The starting design is a nanobody that sits against a bacterial bacilliredoxin of the BrxA/BrxB family, meeting it mainly through CDR2 and CDR3. All the structures and outcomes described here come from computer predictions assessed at the interface, and none is measured.

Target sequence: MQTFRYNPMAVQPMREELTRLGFEELLTPDDVDRALDEPRGTLLMVVNSVCGCSAGAARPGVRLALQHATRPDRLVTVFAGMEVDATDRARSRFTGYAPSSPQIALFKNGQLVHMLERGDIQGRSADAVAVELRSAFDKHCGPVAVG

Starting nanobody, numbered sequentially along its chain: QVQLQESGGGLVQAGGSLRLSCAASGSSISDYAMGWYRQAPGKEREFVAGIPDVGLTAYADSVKGRFTISRDNAKNTVYLQMNSLKPEDTAVYYCAVDRNDPFEDTKYLDSPSVYWGQGTQVTVSS

In CDR2, P52, L56 and A58 gather around the target's Y6, while D53 reaches target C51 and G52. In CDR3, N100 and D101 lie along the target's P99–S101 loop, D101 forms a salt bridge with target R118, and K107 and Y108 engage target D88. From CDR1, D31 and Y32 touch target R118 and Q122, and framework residue F47 rests on target T3 and F4. Every replacement is in the nanobody and is made on the best design so far.

If D53L, R99Q and Y108V are made together, would you expect a stronger or weaker binder? Much weaker, by prediction. Before the change, D53 hydrogen-bonds to the backbone of target G52, Y108 hydrogen-bonds to target D88, and R99 only grazes target R118. Neither leucine nor valine has a side chain that can make such bonds. The mutant has no reliable pose, and the blame cannot be divided among its replacements.

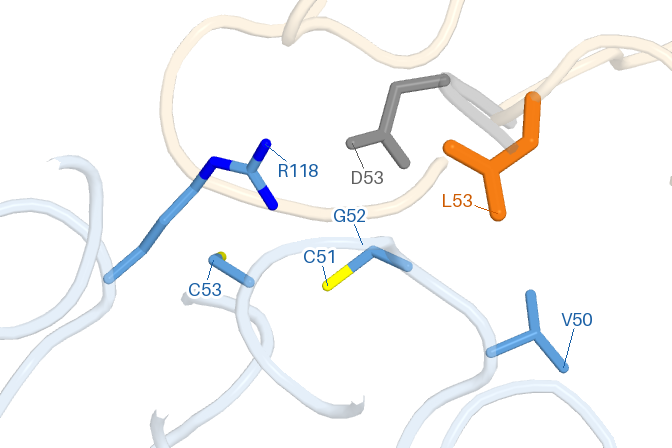
D53L overlaid on the earlier pose near target C51, G52 and R118, with the old side chain gray, the new one orange and target residues blue. Here and below, any dashes link polar atoms that lie close in one sampled model; the discussion ignores those that don't recur across predictions.

Is D53V alone bad news for binding? Yes, predicted binding suffers badly, and the model finds no convincing placement. In CDR2, the aspartate lies against target C51 and accepts a hydrogen bond from the G52 backbone. Valine is similar in size but nonpolar, so the likely lesson is that this spot needs an acceptor for the target's backbone NH.

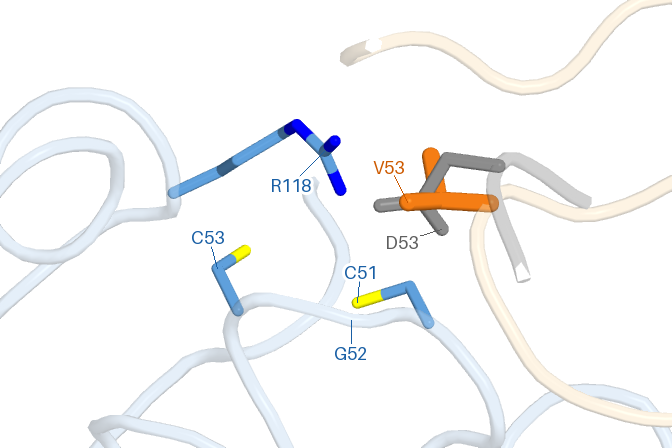
D53V overlaid on the earlier pose, with target C51, G52, C53 and R118.

Should Y32W with D53V be considered a gain-of-binding mutant? No, it is predicted to lose a great deal. Y32 in CDR1 originally rests on target Q122, and tryptophan offers a broader ring, but the pose is again too uncertain to read. D53V does this much harm unaided, so we learn only that Y32W does not rescue it.

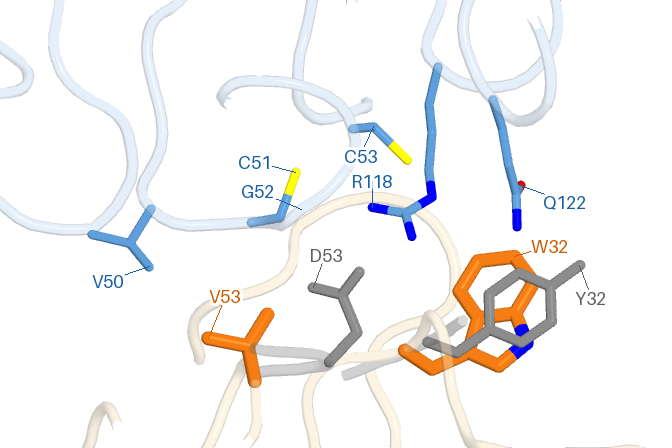
Y32W and D53V, with target C51, G52, R118 and Q122.

Does the combination of N100S, D101N and D105L leave binding unchanged? Yes, the prediction is about the same. The shorter serine at 100 keeps only the backbone pairing with target S101. The neutral asparagine at 101 gives up the salt bridge to target R118 but hydrogen-bonds to target R91 and along the P99–S101 loop. Leucine at 105 removes a charge that sat near the like-charged target D88, and it lies on target F4 instead of V84. These gains and losses in CDR3 plausibly cancel.

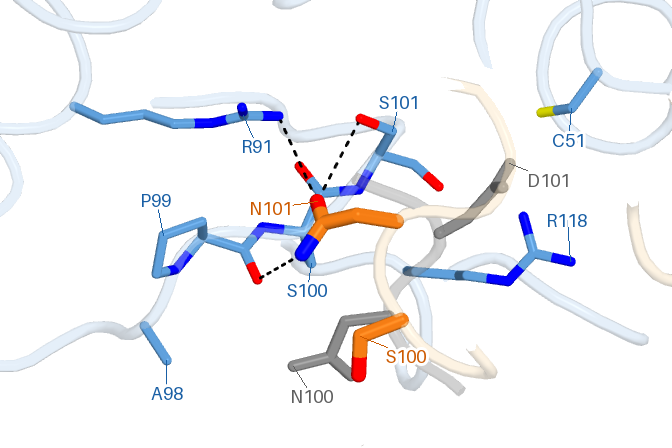
N100S and D101N among target R91, P99, S100, S101 and R118.

Compare the A58Q, T106V mutant with the best design so far: which is predicted to bind more tightly? The existing design, which is still the starting one. Glutamine at 58 in CDR2 touches the same target F4 and Y6 as alanine does, while valine at 106 in CDR3 contacts target M1 where threonine contacts T3. No new hydrogen bond appears, but the contacts do not clearly explain the decline.

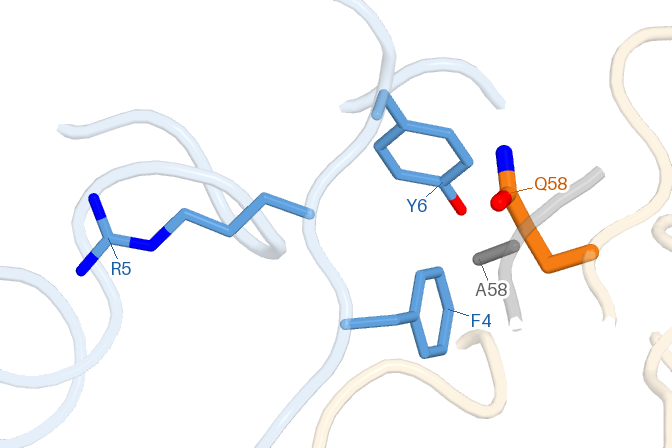
A58Q beside target F4, R5 and Y6.

If L56W is made, would you call the result a stronger or weaker binder? Far weaker in the model, with no dependable pose. The CDR2 leucine nestles among target Y6, A10 and V50. Tryptophan is also hydrophobic, but its large, rigid rings probably cannot fit that space.

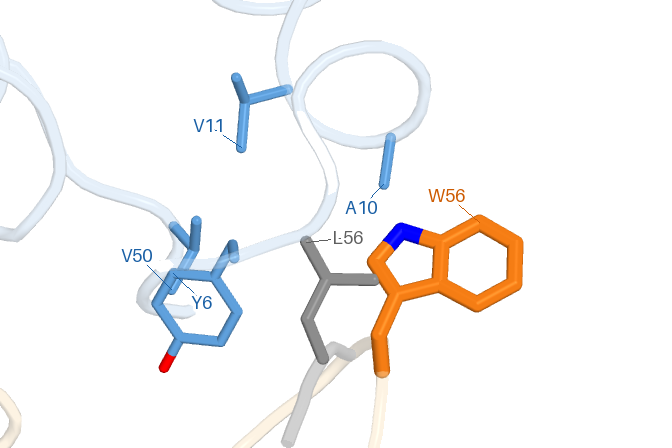
L56W with target Y6, A10, V11 and V50.

Does N100V spell trouble for binding? Yes, computed binding falls. The CDR3 asparagine hydrogen-bonds to the backbone of target P99 and pairs its own backbone with target S101. Valine loses both bonds and merely leans on target S100. The serine tried earlier keeps the backbone pairing, albeit with other replacements present, which suggests that a polar residue suits this position better than a branched hydrophobe.

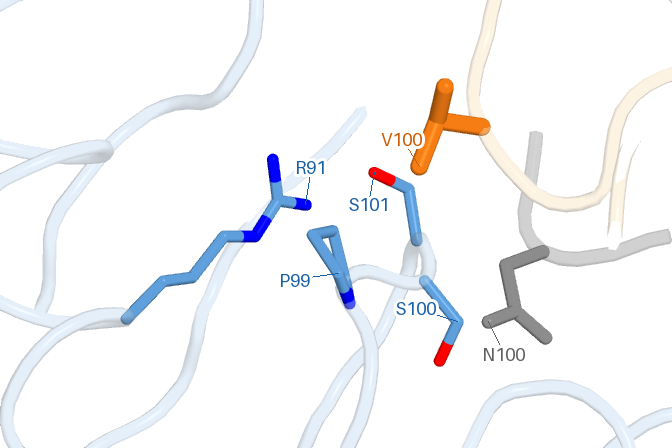
N100V near target R91 and P99–S101, with the old nanobody overlaid on the new pose.

Do D101L, D105Y and T106H add up to a gain in binding? No, the prediction is a loss. Leucine at 101 rests on target P99 and S100, forfeiting the R118 salt bridge and the backbone bond to S101. Tyrosine at 105 moves from target V84 to F4, and histidine at 106 from target T3 to V84. Unlike the earlier asparagine, leucine supplies no substitute hydrogen bonds, which may matter, although its effect is not isolated.

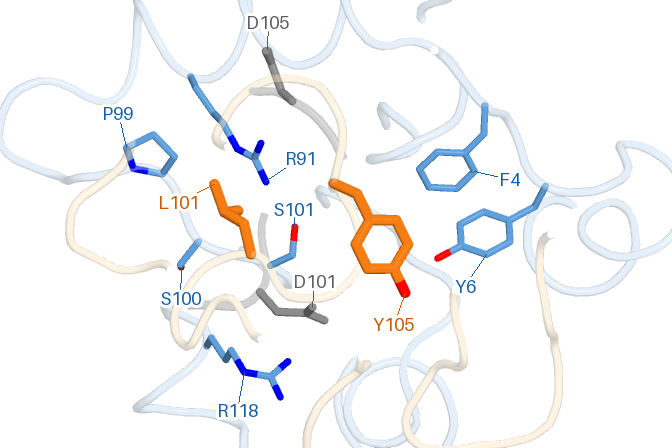
D101L and D105Y, with target F4, R91, P99–S101 and R118.

Does E104K leave binding where it is? No, it is expected to go down. The CDR3 glutamate lies against target A80 and G81, and its backbone hydrogen-bonds to target T3. Lysine gives up those contacts and settles on target F4 and Y6. Glutamate has no salt bridge to lose here, so the cost may come from accommodating a long, positive side chain in a new place.

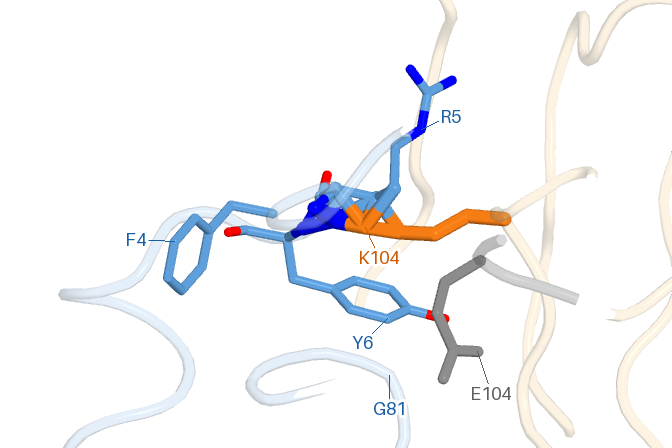
E104K near target F4, Y6 and G81, with the old nanobody overlaid on the new pose.

Which is predicted to hold the target more tightly, the L56E, A58Y mutant or the best design so far? Neither; they look equivalent. Glutamate at 56 trades the nonpolar contacts with target Y6, A10 and V50 for a hydrogen bond to target N7. Tyrosine at 58 lies on target R5 and Y6 instead of F4 and Y6. CDR2 seems able to make a different set of contacts to similar effect, and the starting design stays.

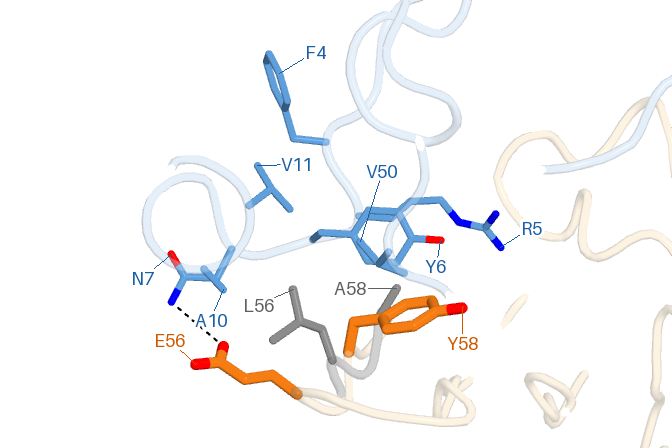
L56E and A58Y, with target F4, R5, Y6, N7, A10 and V50.

Would Y59G make a stronger or weaker binder? Neither, as predicted binding is comparable. This CDR2 position has no lasting contact with the target as tyrosine or as glycine, which probably explains why removing a whole ring matters so little. The replacement is not kept.

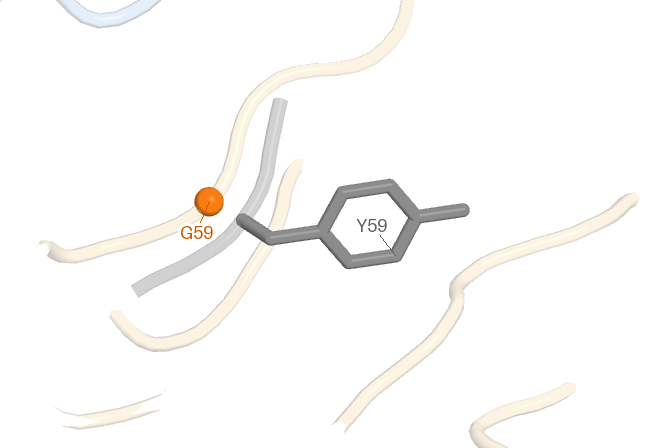
Y59G, with no target residue near enough to be drawn.

Are P52A, L56I and E104G together bad news for binding? No, predicted binding rises, and all three are carried forward. Alanine at 52 keeps target Y6 but loses V50, and isoleucine at 56 preserves leucine's contacts with target Y6, A10 and V50. Glycine at 104 sheds glutamate's contacts and only brushes target F4 and V84, while the nanobody's Y32 gains contact with target R118. Less bulk and more flexibility may let the loops settle better, but no single replacement can take the credit.

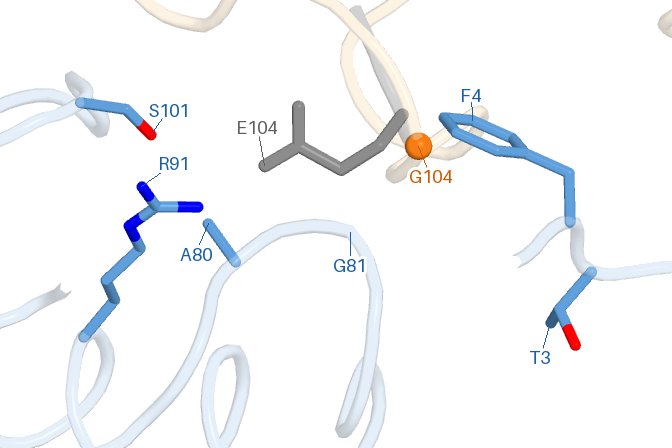
E104G with target T3, F4, A80 and G81.

Should D31K with F103L count as a gain-of-binding mutant? No, it is neutral in the model and is set aside. Position 31 in CDR1 bonds to target R118 through its backbone, so the bond survives the charge reversal. In CDR3, the phenylalanine at 103 rests on target F4 and Y6, which leucine scarcely reaches. That aromatic contact appears dispensable here.

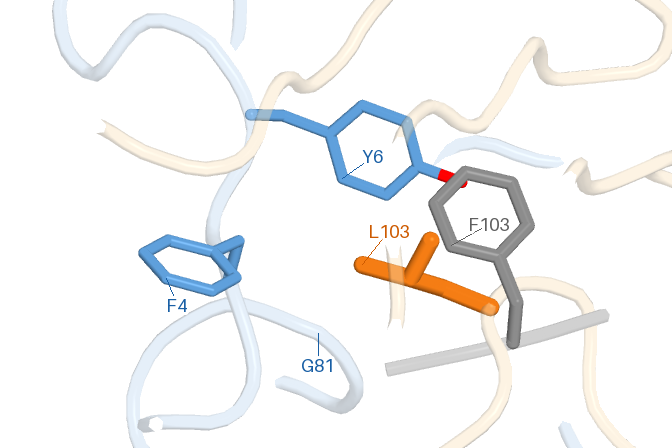
F103L beside target F4, Y6 and G81.

Is binding unchanged by P102I? No, computed binding goes up, and this mutant becomes the best design so far. In the preceding design, the CDR3 proline touches target S101, whereas isoleucine lies on target P99. The nanobody's D101 regains a backbone bond to target S101 and its T57 pairs backbones with target N7, though Y32 leaves target R118. Isoleucine probably provides a good nonpolar fit while freeing the loop from proline's constraint.

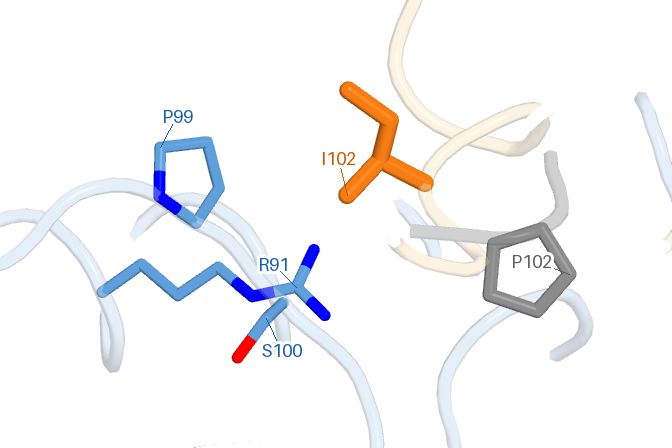
P102I near target R91, P99 and S100, with the old nanobody overlaid on the new pose.

Set the F103L, Y108Q mutant against the best design so far: which binds more tightly in the model? The mutant does, and both CDR3 replacements are kept. Leucine at 103 loosens the contact with target F4, while glutamine at 108 retains tyrosine's hydrogen bond to target D88 and its contact with P99. The nanobody's D105 leaves the like-charged D88 and forms a salt bridge with target R91, and its Y32 returns to target R118. The better charge pairing may explain the gain. The earlier neutral result with F103L points toward Y108Q, but neither is tested alone.

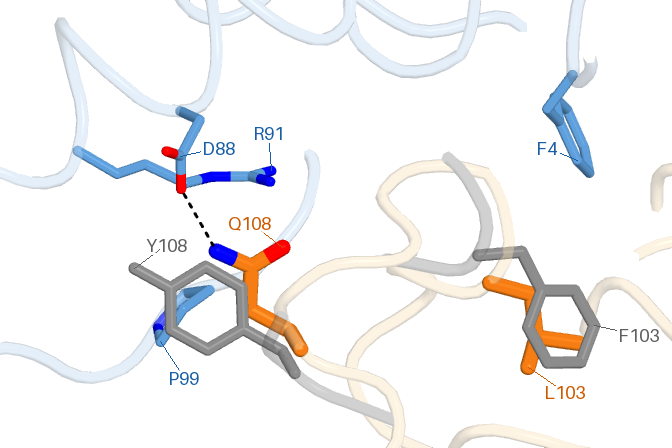
F103L and Y108Q, with target F4, D88, R91 and P99.

If Y32T, A52L and G104W are made, is the result a stronger or weaker binder? Far weaker, by prediction. Threonine at 32 loses touch with target R118, leucine at 52 shifts from target Y6 to V50, and tryptophan at 104 presses on target F4 and Y6, where glycine makes only glancing contact with F4. CDR3 gains some hydrogen bonds, but CDR2 loses contacts with target C51, A10 and N7. Added bulk may be prying CDR2 away, though the replacements cannot be judged separately.

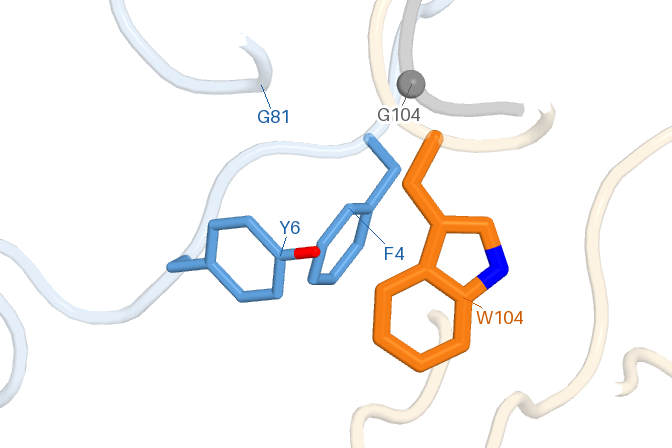
G104W with target F4, Y6 and G81.

Is I102Y bad news for binding? Yes, modelled binding suffers. Isoleucine now covers target P99 and S100, whereas tyrosine touches only P99. The neighbouring D101 loses its backbone bond to target S101, and K107 no longer lies against target D88. The large ring seems to fit this loop less well than a compact aliphatic side chain.

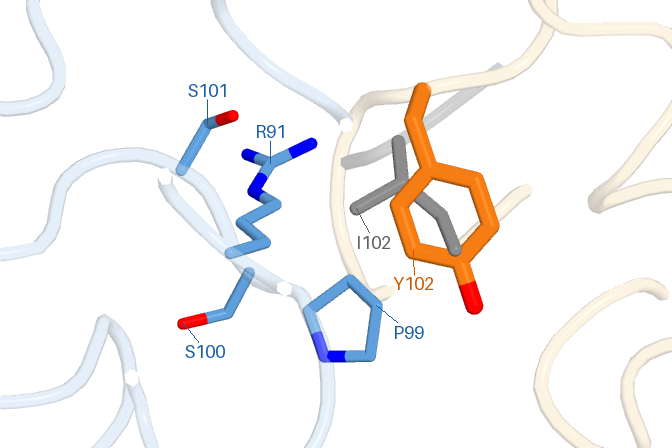
I102Y beside target R91 and P99–S101.

Should K107G be considered a gain-of-binding mutant? No, it is predicted to lose binding. The CDR3 lysine rests against target D88 and forms a salt bridge with it, while glycine makes no sustained contact. The backbone pairing of nanobody T57 with target N7 also disappears. Losing the charge pair is the simplest explanation.

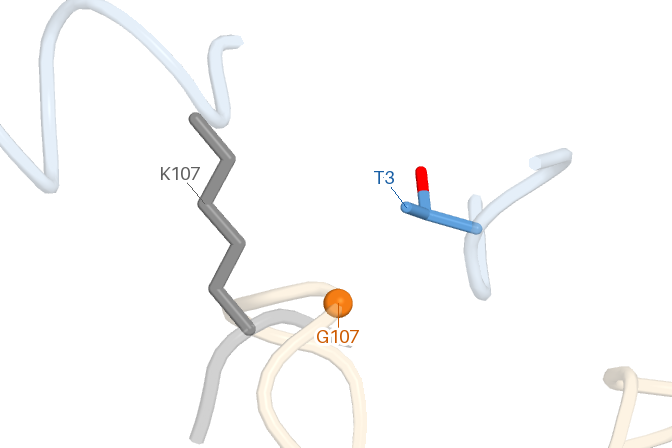
K107G with target T3, the old nanobody overlaid on the new pose.

The best design overall carries P52A, L56I, P102I, F103L, E104G and Y108Q. It is predicted to bind far better than the starting design, and its interface is modelled with confidence.

Final sequence: QVQLQESGGGLVQAGGSLRLSCAASGSSISDYAMGWYRQAPGKEREFVAGIADVGITAYADSVKGRFTISRDNAKNTVYLQMNSLKPEDTAVYYCAVDRNDILGDTKQLDSPSVYWGQGTQVTVSS

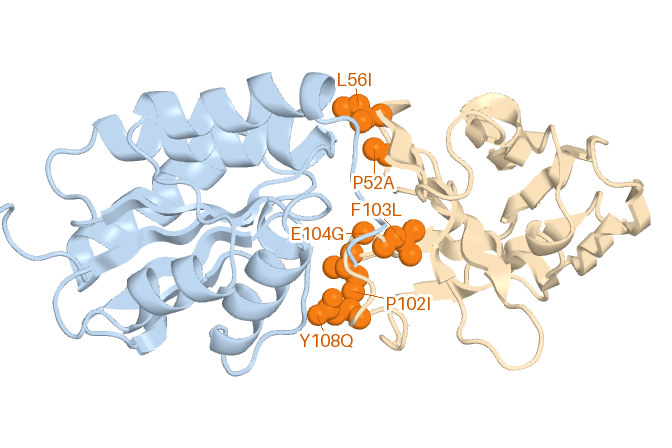
The final complex, with the target pale blue, the nanobody pale orange and the side chains that differ from the start as orange spheres.

For this target, the predictions favor a binder that satisfies exposed backbone groups and pairs charges. That means aspartate at nanobody position 53 for target G52, asparagine at 100 and a polar residue at 101 along target P99–S101, and lysine at 107 with a hydrogen-bonding partner at 108 for target D88. Aspartates at 101 and 105 complement target R118 and R91. Medium-sized aliphatic side chains suit position 56, against target Y6, A10 and V50, and position 102, against target P99. Small residues at 52 and 104 are favored too, though that evidence comes from combined replacements. The predictions argue against hydrophobic replacements at 53 and 100, large rings at 56 and 102, lysine and probably tryptophan at 104, and removal of the lysine at 107.